Mutating a nanobody against a LytR/AlgR family response regulator

The target was a LytR/AlgR family response regulator transcription factor from Ruminococcus gnavus, possibly just one domain of it.

Target sequence: MIRIGIVDDEEIMRLKIHQCIKEILKEQESVEIRSYDCAEDFLEEVQKKTRFDILFSDIQMLEMNGLELGKRLQKDVPNLYIIYITAYMEYAVESYKISAYQYILKEDMEIRLPQITRKLLNQIQHEYAQFRIVGTNGIQKKIYFRDIIYGKRKIASTCSKSSDVR

Starting nanobody, numbered sequentially along the chain: QVQLQESGGGLVQPGGSLRLSCAASGRTFSTSAASWFRQAPGKEREFVAVAGRSPSSTFYADSVQGRFTVSRDDAKNTVYLQMNSLKPEDTAVYYCAIYPTGRSGVLSDYWGQGTQVTVSA

The two are predicted to dock like this:
Amino acid sequence: MIRIGIVDDEEIMRLKIHQCIKEILKEQESVEIRSYDCAEDFLEEVQKKTRFDILFSDIQMLEMNGLELGKRLQKDVPNLYIIYITAYMEYAVESYKISAYQYILKEDMEIRLPQITRKLLNQIQHEYAQFRIVGTNGIQKKIYFRDIIYGKRKIASTCSKSSDVR
Amino acid sequence: QVQLQESGGGLVQPGGSLRLSCAASGRTFSTSAASWFRQAPGKEREFVAVAGRSPSSTFYADSVQGRFTVSRDDAKNTVYLQMNSLKPEDTAVYYCAIYPTGRSGVLSDYWGQGTQVTVSA
């Protein structure tokens, strides 16, 4: 099951993003969407060990803005794909520094969001389809490639020597 | 558990009007958005309208803009769809859906069983 978060302090935008996602979902796809009106409520869900695969976030929010949210998530949830949807172009450079997957202007959302979401859903489904069976004495476990790759990248980032994955 | 019951469908002539209702039980609308979808025979389900918690968080599909009005009564846990200037293309089963928001947890969209609207001469 793929889990998508939406964070925007404007209800109308959360509903528009939600609707855009629902229209591109295939019937057989197991996708869950959760909406939050502030960054702190989303972070609380992450702290409860709820796993998210994709986050759609606004940047301009009163308490914690979306770039601050992204910086925290980069440390705690390194395999999370973050897409910013915002009215403001001036944050594009800073969003690149936190390795956001994509930056979308709100005026372009209806065209670009469906395309980006479909591409990303296919990519995540492929990453979950890749696994190795690990086990001894007849006890076997699946270890998904999505989980292994991000574990290695997290270790390299902690060392602060290189951005290369080992 | 949330249960949704649509009502108010029927047969109407082109240019006529209908008012659909969707009553919810088990959870309140005050923490949710409510929406309408429709599905014609042999077609994909399509969005019609959504009523957010705020009146300013209301929007419509282009095909119904100006003809349909969504509203809600949170005290009765009910959402309404006023359909005016009905066209044969509006013929479909109409579904109500609720989208819980915030911390109230992991919730799939909740759907009703639908109510039939038929627009024919």
């Amino acid at each position: 099951m793929i889990r998508i978060g939406i964070v925007d302090d404007e209800e109308i935008m959360r509903l528009k993003i939600h609707q855009c996602i629902k229209e591109i979902l295939k019937e057989q796809e197991s996708v869950e969407i959760r909406s939050y009106d502030c960054a702190e409520d989303f972070l609380e869900e992450v702290q409860k060990k709820t796993r998210f695969d994709i986050l759609f976030s606004d940047i301009q929010m009163l308490e914690m803005n979306g770039l601050e949210l992204g910086k925290r998530l980069q440390k705690d949830v390194p395999n999370l794909y973050i897409i910013y949807i915002t009215a403001y172009m001036e944050y594009a450079v800073e969003s690149y520094k936190i390795s956001a997957y994509q930056y979308i202007l709100k005026e372009d959302m209806e065209i670009r969001l469906p395309q980006i979401t479909r591409k990303l859903l296919n990519q995540i489904q492929h990453e979950y389809a890749q696994f190795r069976i690990v086990g001894t004495n007849g006890i076997q476990k699946k270890i998904y490639f999505r989980d292994i790759i991000y574990g290695k990248r997290k270790i390299a980032s902690t060392c602060s020597k290189s951005s290369d994955v080992r | 558990q949330v249960q949704l019951q649509e009502s108010g469908g029927g047969l109407v002539q082109p240019g006529g009007s209908l008012r659909l209702s969707c009553a919810a039980s088990g959870r309140t609308f005050s923490t949710s958005a409510a929406s309408w979808f429709r599905q014609a025979p042999g077609k994909e389900r399509e969005f019609v309208a959504v009523a957010g918690r705020s009146p300013s968080s209301t929007f419509y599909a282009d095909s119904v803009q100006g003809r349909f009005t969504v509203s809600r009564d949170d005290a009765k846990n009910t959402v309404y769809l006023q359909m005016n200037s009905l066209k044969p293309e509006d013929t479909a089963v109409y579904y109500c859906a609720i989208y819980p928001t915030g911390r109230s947890g992991v919730l799939s969209d909740y759907w009703g069983q639908g109510t039939q609207v038929t627009v024919s001469a």

All structures and effects described here were computed, by comparing predicted interfaces, and none was measured.

The first candidate carried V106I in CDR3, and predicted binding was unchanged. Val106 had only grazed the target's Arg34, on a strand, whereas the longer isoleucine packed against it. That extra contact apparently counted for little, and the starting design remained the parent sequence.

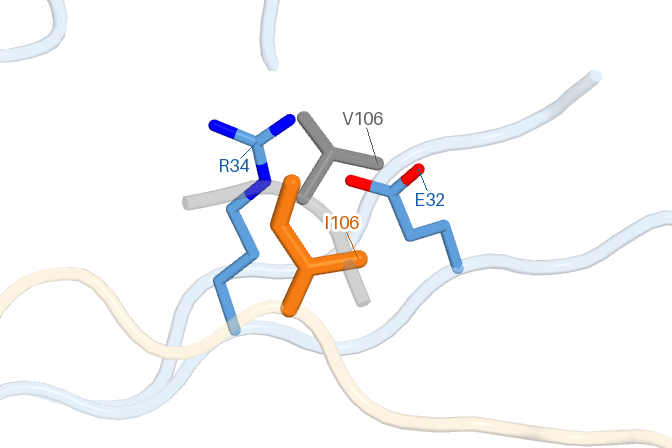
V106I beside target Glu32 and Arg34, with the old side chain gray, the new one orange and target residues blue. Here and below, any dashes link polar atoms that lie close in one sampled model; the description keeps to bonds found in a majority of the models.

With S57R in CDR2, the nanobody was predicted to bind far more weakly. Ser57 had fitted against the target's helical Glu11 and Ile12, hydrogen bonding to the glutamate and to the isoleucine backbone. The arginine variant could not be docked reliably. A positive charge might seem to suit Glu11, but a side chain this long probably could not reproduce serine's close-range bonds. The mutation was dropped.

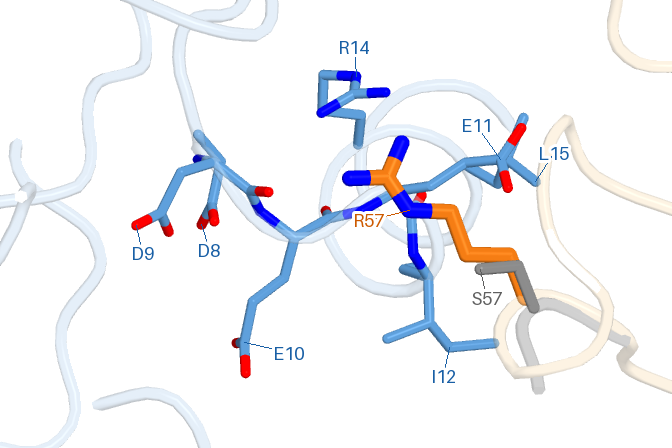
S57R laid onto the parent's pose, near target Glu10, Glu11, Ile12 and Leu15.

The CDR3 pair T101P/R103G greatly reduced predicted binding and was discarded. Thr101 had just brushed the target's Ser35, while Arg103 had formed salt bridges with target Asp41 and Glu44. No convincing complex emerged. Losing the charge pairing may have mattered, but proline could also have distorted the loop, and the effects could not be separated.

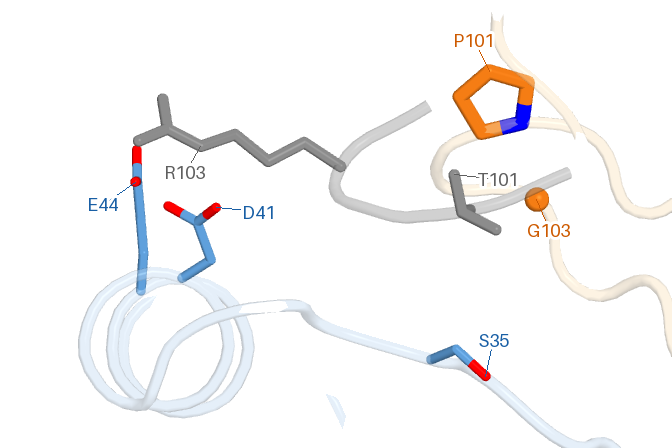
T101P/R103G laid onto the parent's pose, with target Ser35, Asp41 and Glu44.

S57W/V106D, spanning CDR2 and CDR3, was expected to be a much weaker binder and was set aside. The model found no dependable binding mode. Tryptophan, like arginine, replaced the serine that bonded to target Glu11 and Ile12 with something much larger, so crowding was plausible. The aspartate, replacing a valine that lightly touched target Arg34, may also have contributed.

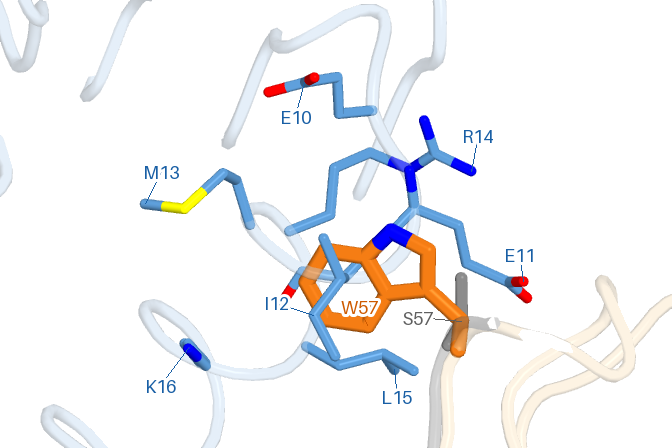
S57W laid onto the parent's pose, near target Glu11, Ile12 and Leu15.

S56K/V106L made no appreciable difference to predicted binding. In CDR2, Lys56 skimmed the target's Ile12 just as serine had. In CDR3, Leu106 reached further than valine, resting on target Glu32 and Arg34, and the neighbouring Gly105 gained a main-chain hydrogen bond with target Ser35. A larger aliphatic group again seemed tolerated along this strand without being rewarded, and the parent sequence stood.

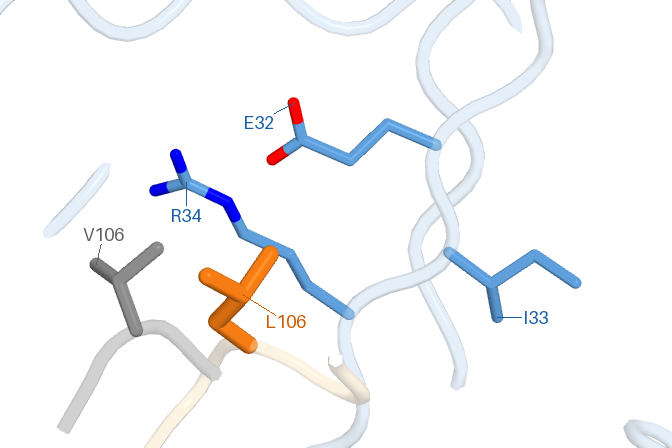
V106L with the old binder laid onto the new pose, beside target Glu32, Ile33 and Arg34.

For G102I in CDR3, predicted binding was about the same. The backbone hydrogen bond between Gly102 and the target's Ser35 gave way to a glancing contact. Elsewhere, framework Phe37 settled against target Lys22, and framework Phe47 packed on target Glu23 and made a backbone hydrogen bond to it. Gains and losses may have cancelled, but glycine was evidently not essential here. The mutation was not retained.

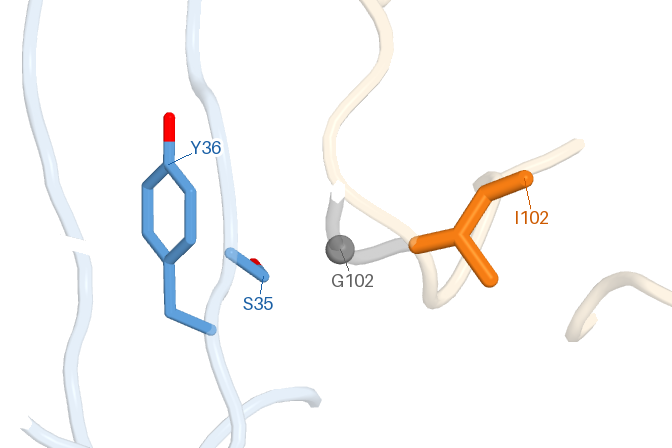
G102I beside target Ser35 and Tyr36.

The candidate with G52D/V106A was predicted to bind much more weakly and was rejected. Gly52 in CDR2 had lain at the edge of contact with target Glu11 and Leu15, and Val106 in CDR3 with target Arg34. The variant's placement was uncertain. An aspartate between an acidic and a hydrophobic residue looked unfavourable, although the alanine's share of the loss was unknown.

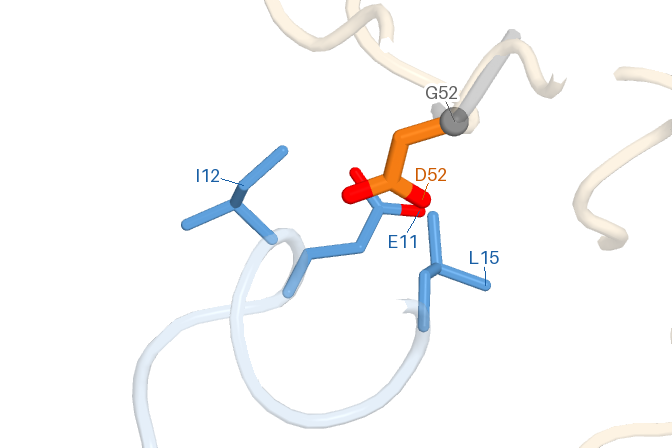
G52D laid onto the parent's pose, with target Glu11, Ile12 and Leu15.

A33Y in CDR1 sharply reduced predicted binding. Ala33 had rested its methyl group directly on Leu15 of the target helix, and with tyrosine there was no trustworthy complex. Most likely the gap was too narrow for an aromatic ring, so the alanine stayed.

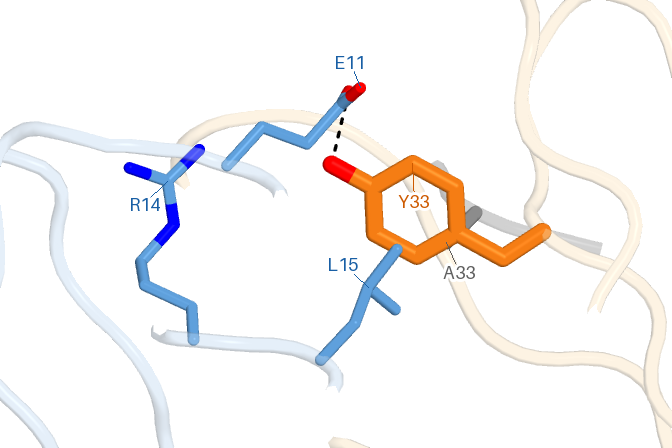
A33Y with target Glu11, Arg14 and Leu15.

Combining A33S in CDR1 with G102H in CDR3 gave what was expected to be a far weaker binder. The parent's packing of Ala33 on target Leu15 and backbone bond from Gly102 to target Ser35 could not be followed into the variant, which lacked a reliable pose. Serine is small, but its hydroxyl may have suited the leucine poorly. The histidine could equally have been responsible, and neither mutation was kept.

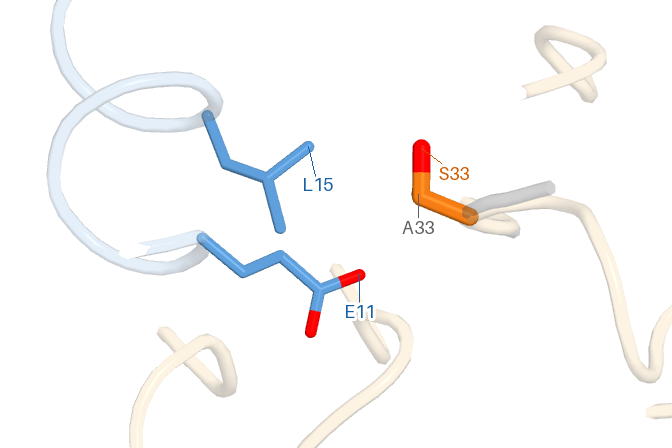
A33S laid onto the parent's pose, with target Glu11 and Leu15.

A97S, at the base of CDR3, improved predicted binding. Neither alanine nor serine touched the target consistently. Instead, framework Phe37 gained packing on target Lys22, and Phe47 gained packing and a backbone hydrogen bond with target Glu23. The same contacts had appeared with G102I to no net benefit, so they did not fully explain the result, and a subtle effect on the loop's seating was possible. This candidate became the parent sequence.

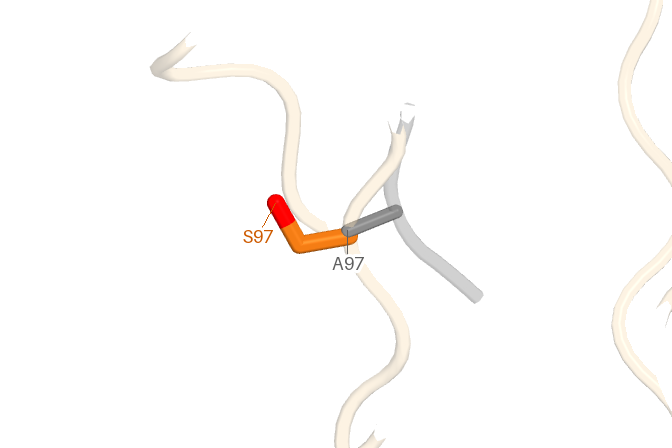
A97S, with no target residue close enough to be drawn.

On that background, Y99I in CDR3 left predicted binding unchanged. Isoleucine lay against the target's Leu15 and His18 as tyrosine had, while the nanobody's Arg103 lost its packing on target Asp41. The aromatic ring therefore seemed dispensable, but the mutation offered no advantage and was not carried forward.

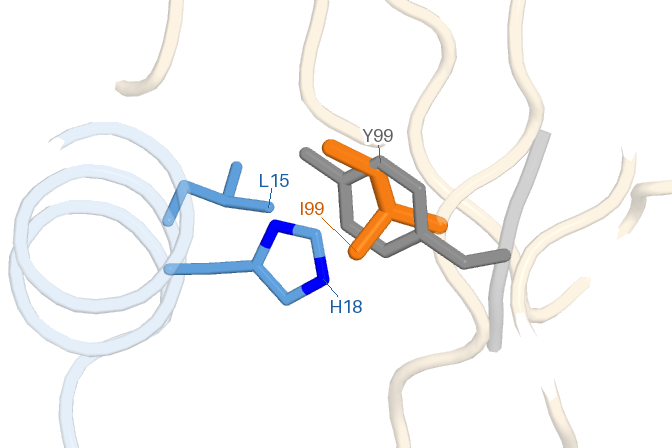
Y99I against target Leu15 and His18.

When F59E was introduced in CDR2, predicted binding was severely reduced. Phe59 had covered target Ile12, Leu15 and Lys16, a stretch of helix presenting aliphatic side chains and the hydrocarbon stem of a lysine. The glutamate variant could not be positioned with confidence. Any attraction to Lys16 presumably fell well short of replacing the nonpolar packing, and phenylalanine was kept.

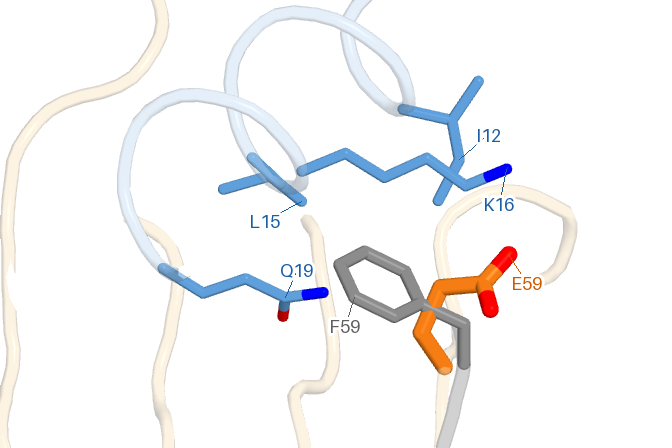
F59E laid over target Ile12, Leu15, Lys16 and Gln19.

With G102D in CDR3, the nanobody was predicted to bind far more tightly. In the parent, Gly102 had lightly touched target Arg14, Ser35, Tyr36 and Asp37, yet the aspartate made no lasting contact at all. The new bonds came further along the loop, where Ser104 formed backbone hydrogen bonds with target Arg34 and Tyr36, and Gly105 paired main chain to main chain with target Ser35. Meanwhile, the contacts of Phe37 with target Lys22 and of Phe47 with target Glu23 disappeared.

The aspartate may have favoured a loop shape that lay better along the target's strand. Merely replacing glycine was not enough, since isoleucine had brought no gain. The parent sequence now carried A97S/G102D.

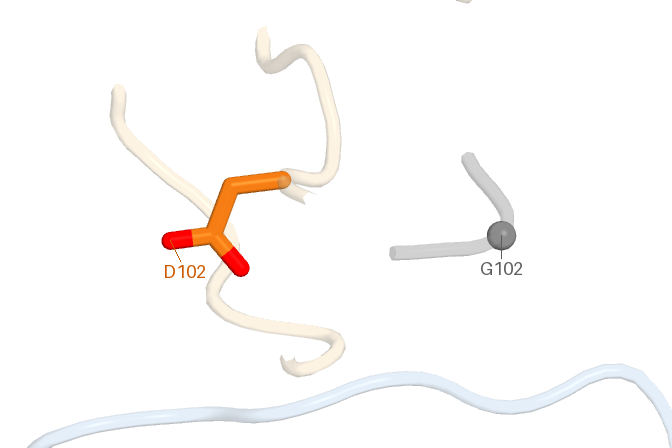
G102D with the old binder laid onto the new pose, and no target residue close enough to be drawn.

A33M/F59Y, in CDR1 and CDR2, was expected to be a much weaker binder and was abandoned. Ala33 had packed on target Leu15, and Phe59 on Leu15 and Lys16, but the double mutant yielded no credible complex. Methionine may have overfilled the space at position 33, as tyrosine seemed to. The added hydroxyl at position 59 was never tested alone, so its effect remained open.

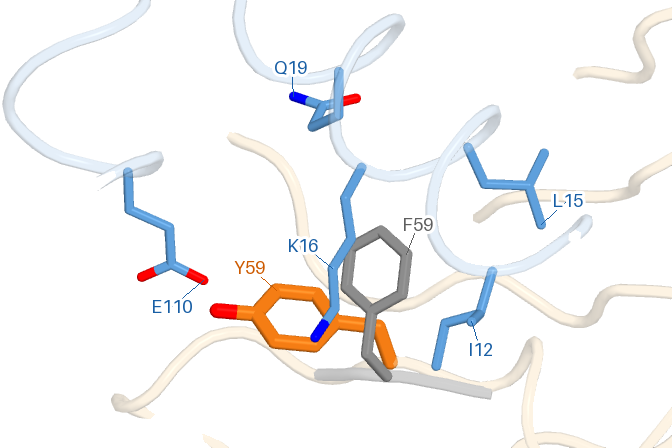
F59Y laid onto the parent's pose, with target Ile12, Leu15, Lys16, Gln19 and Glu110.

S54L/Y99S improved predicted binding. In CDR2, Leu54 kept the backbone hydrogen bond that serine had made to target Glu11 and added packing against it. In CDR3, Ser99 gave up tyrosine's packing on target His18 and hydrogen bonded to target Lys22. The nanobody's own Ser35 gained hydrogen bonds to target Gln19 and Lys22, and Phe37 again packed on that lysine. In exchange, Asp109 lost its salt bridge to target Lys22, and Ser104 its bond to target Arg34.

Removing the ring may have let the lysine settle among small polar side chains, but neither mutation could be credited alone. Both were adopted.

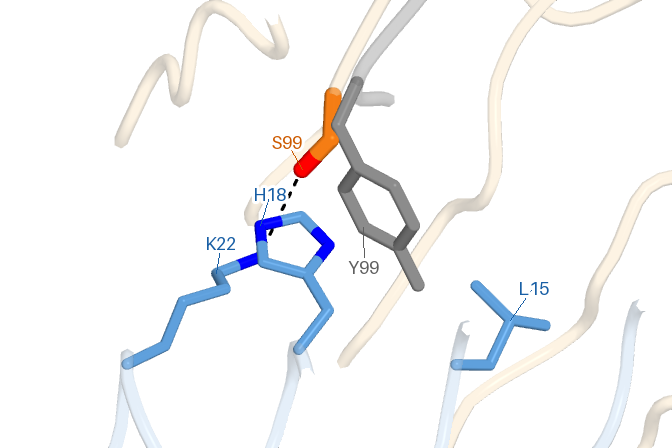
Y99S with target Leu15, His18 and Lys22.

The best design overall was S54L/A97S/Y99S/G102D, which had a confidently modelled interface and was predicted to bind far more tightly than the starting nanobody.

Its sequence: QVQLQESGGGLVQPGGSLRLSCAASGRTFSTSAASWFRQAPGKEREFVAVAGRLPSSTFYADSVQGRFTVSRDDAKNTVYLQMNSLKPEDTAVYYCSISPTDRSGVLSDYWGQGTQVTVSA

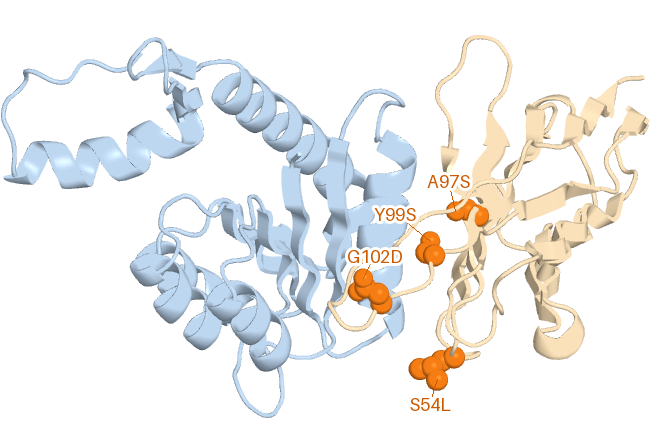
The final complex, with the target pale blue, the nanobody pale orange and side chains that differ from the start as orange spheres.

Taken together, the predictions favoured a binder that fitted closely along the target helix from Glu11 to Glu23. At one end, they favoured a small hydrogen-bonding serine at nanobody position 57, alanine at 33 against target Leu15, and phenylalanine at 59 over target Ile12, Leu15 and Lys16. Further along, framework Phe37 and Phe47 packed on target Gln19. In the best design, the nanobody's serines at 35, 97 and 99 hydrogen bonded to target Lys22, with Phe37 and Trp111 packed against it, and Leu54 rested on target Glu11.

On the target's strand, the predictions favoured backbone bonding from CDR3 residues Ser104, Gly105 and Leu107 to target Tyr36, Ser35 and Ile33, respectively, with aspartate at 102 apparently helping indirectly. Valine, isoleucine and leucine all served at 106. The clearest things to avoid were bulk at 33 or 57 and an acidic residue in place of Phe59. Aspartate at 52, serine at 33 and loss of Arg103 were also suspect, but each was seen only alongside another mutation.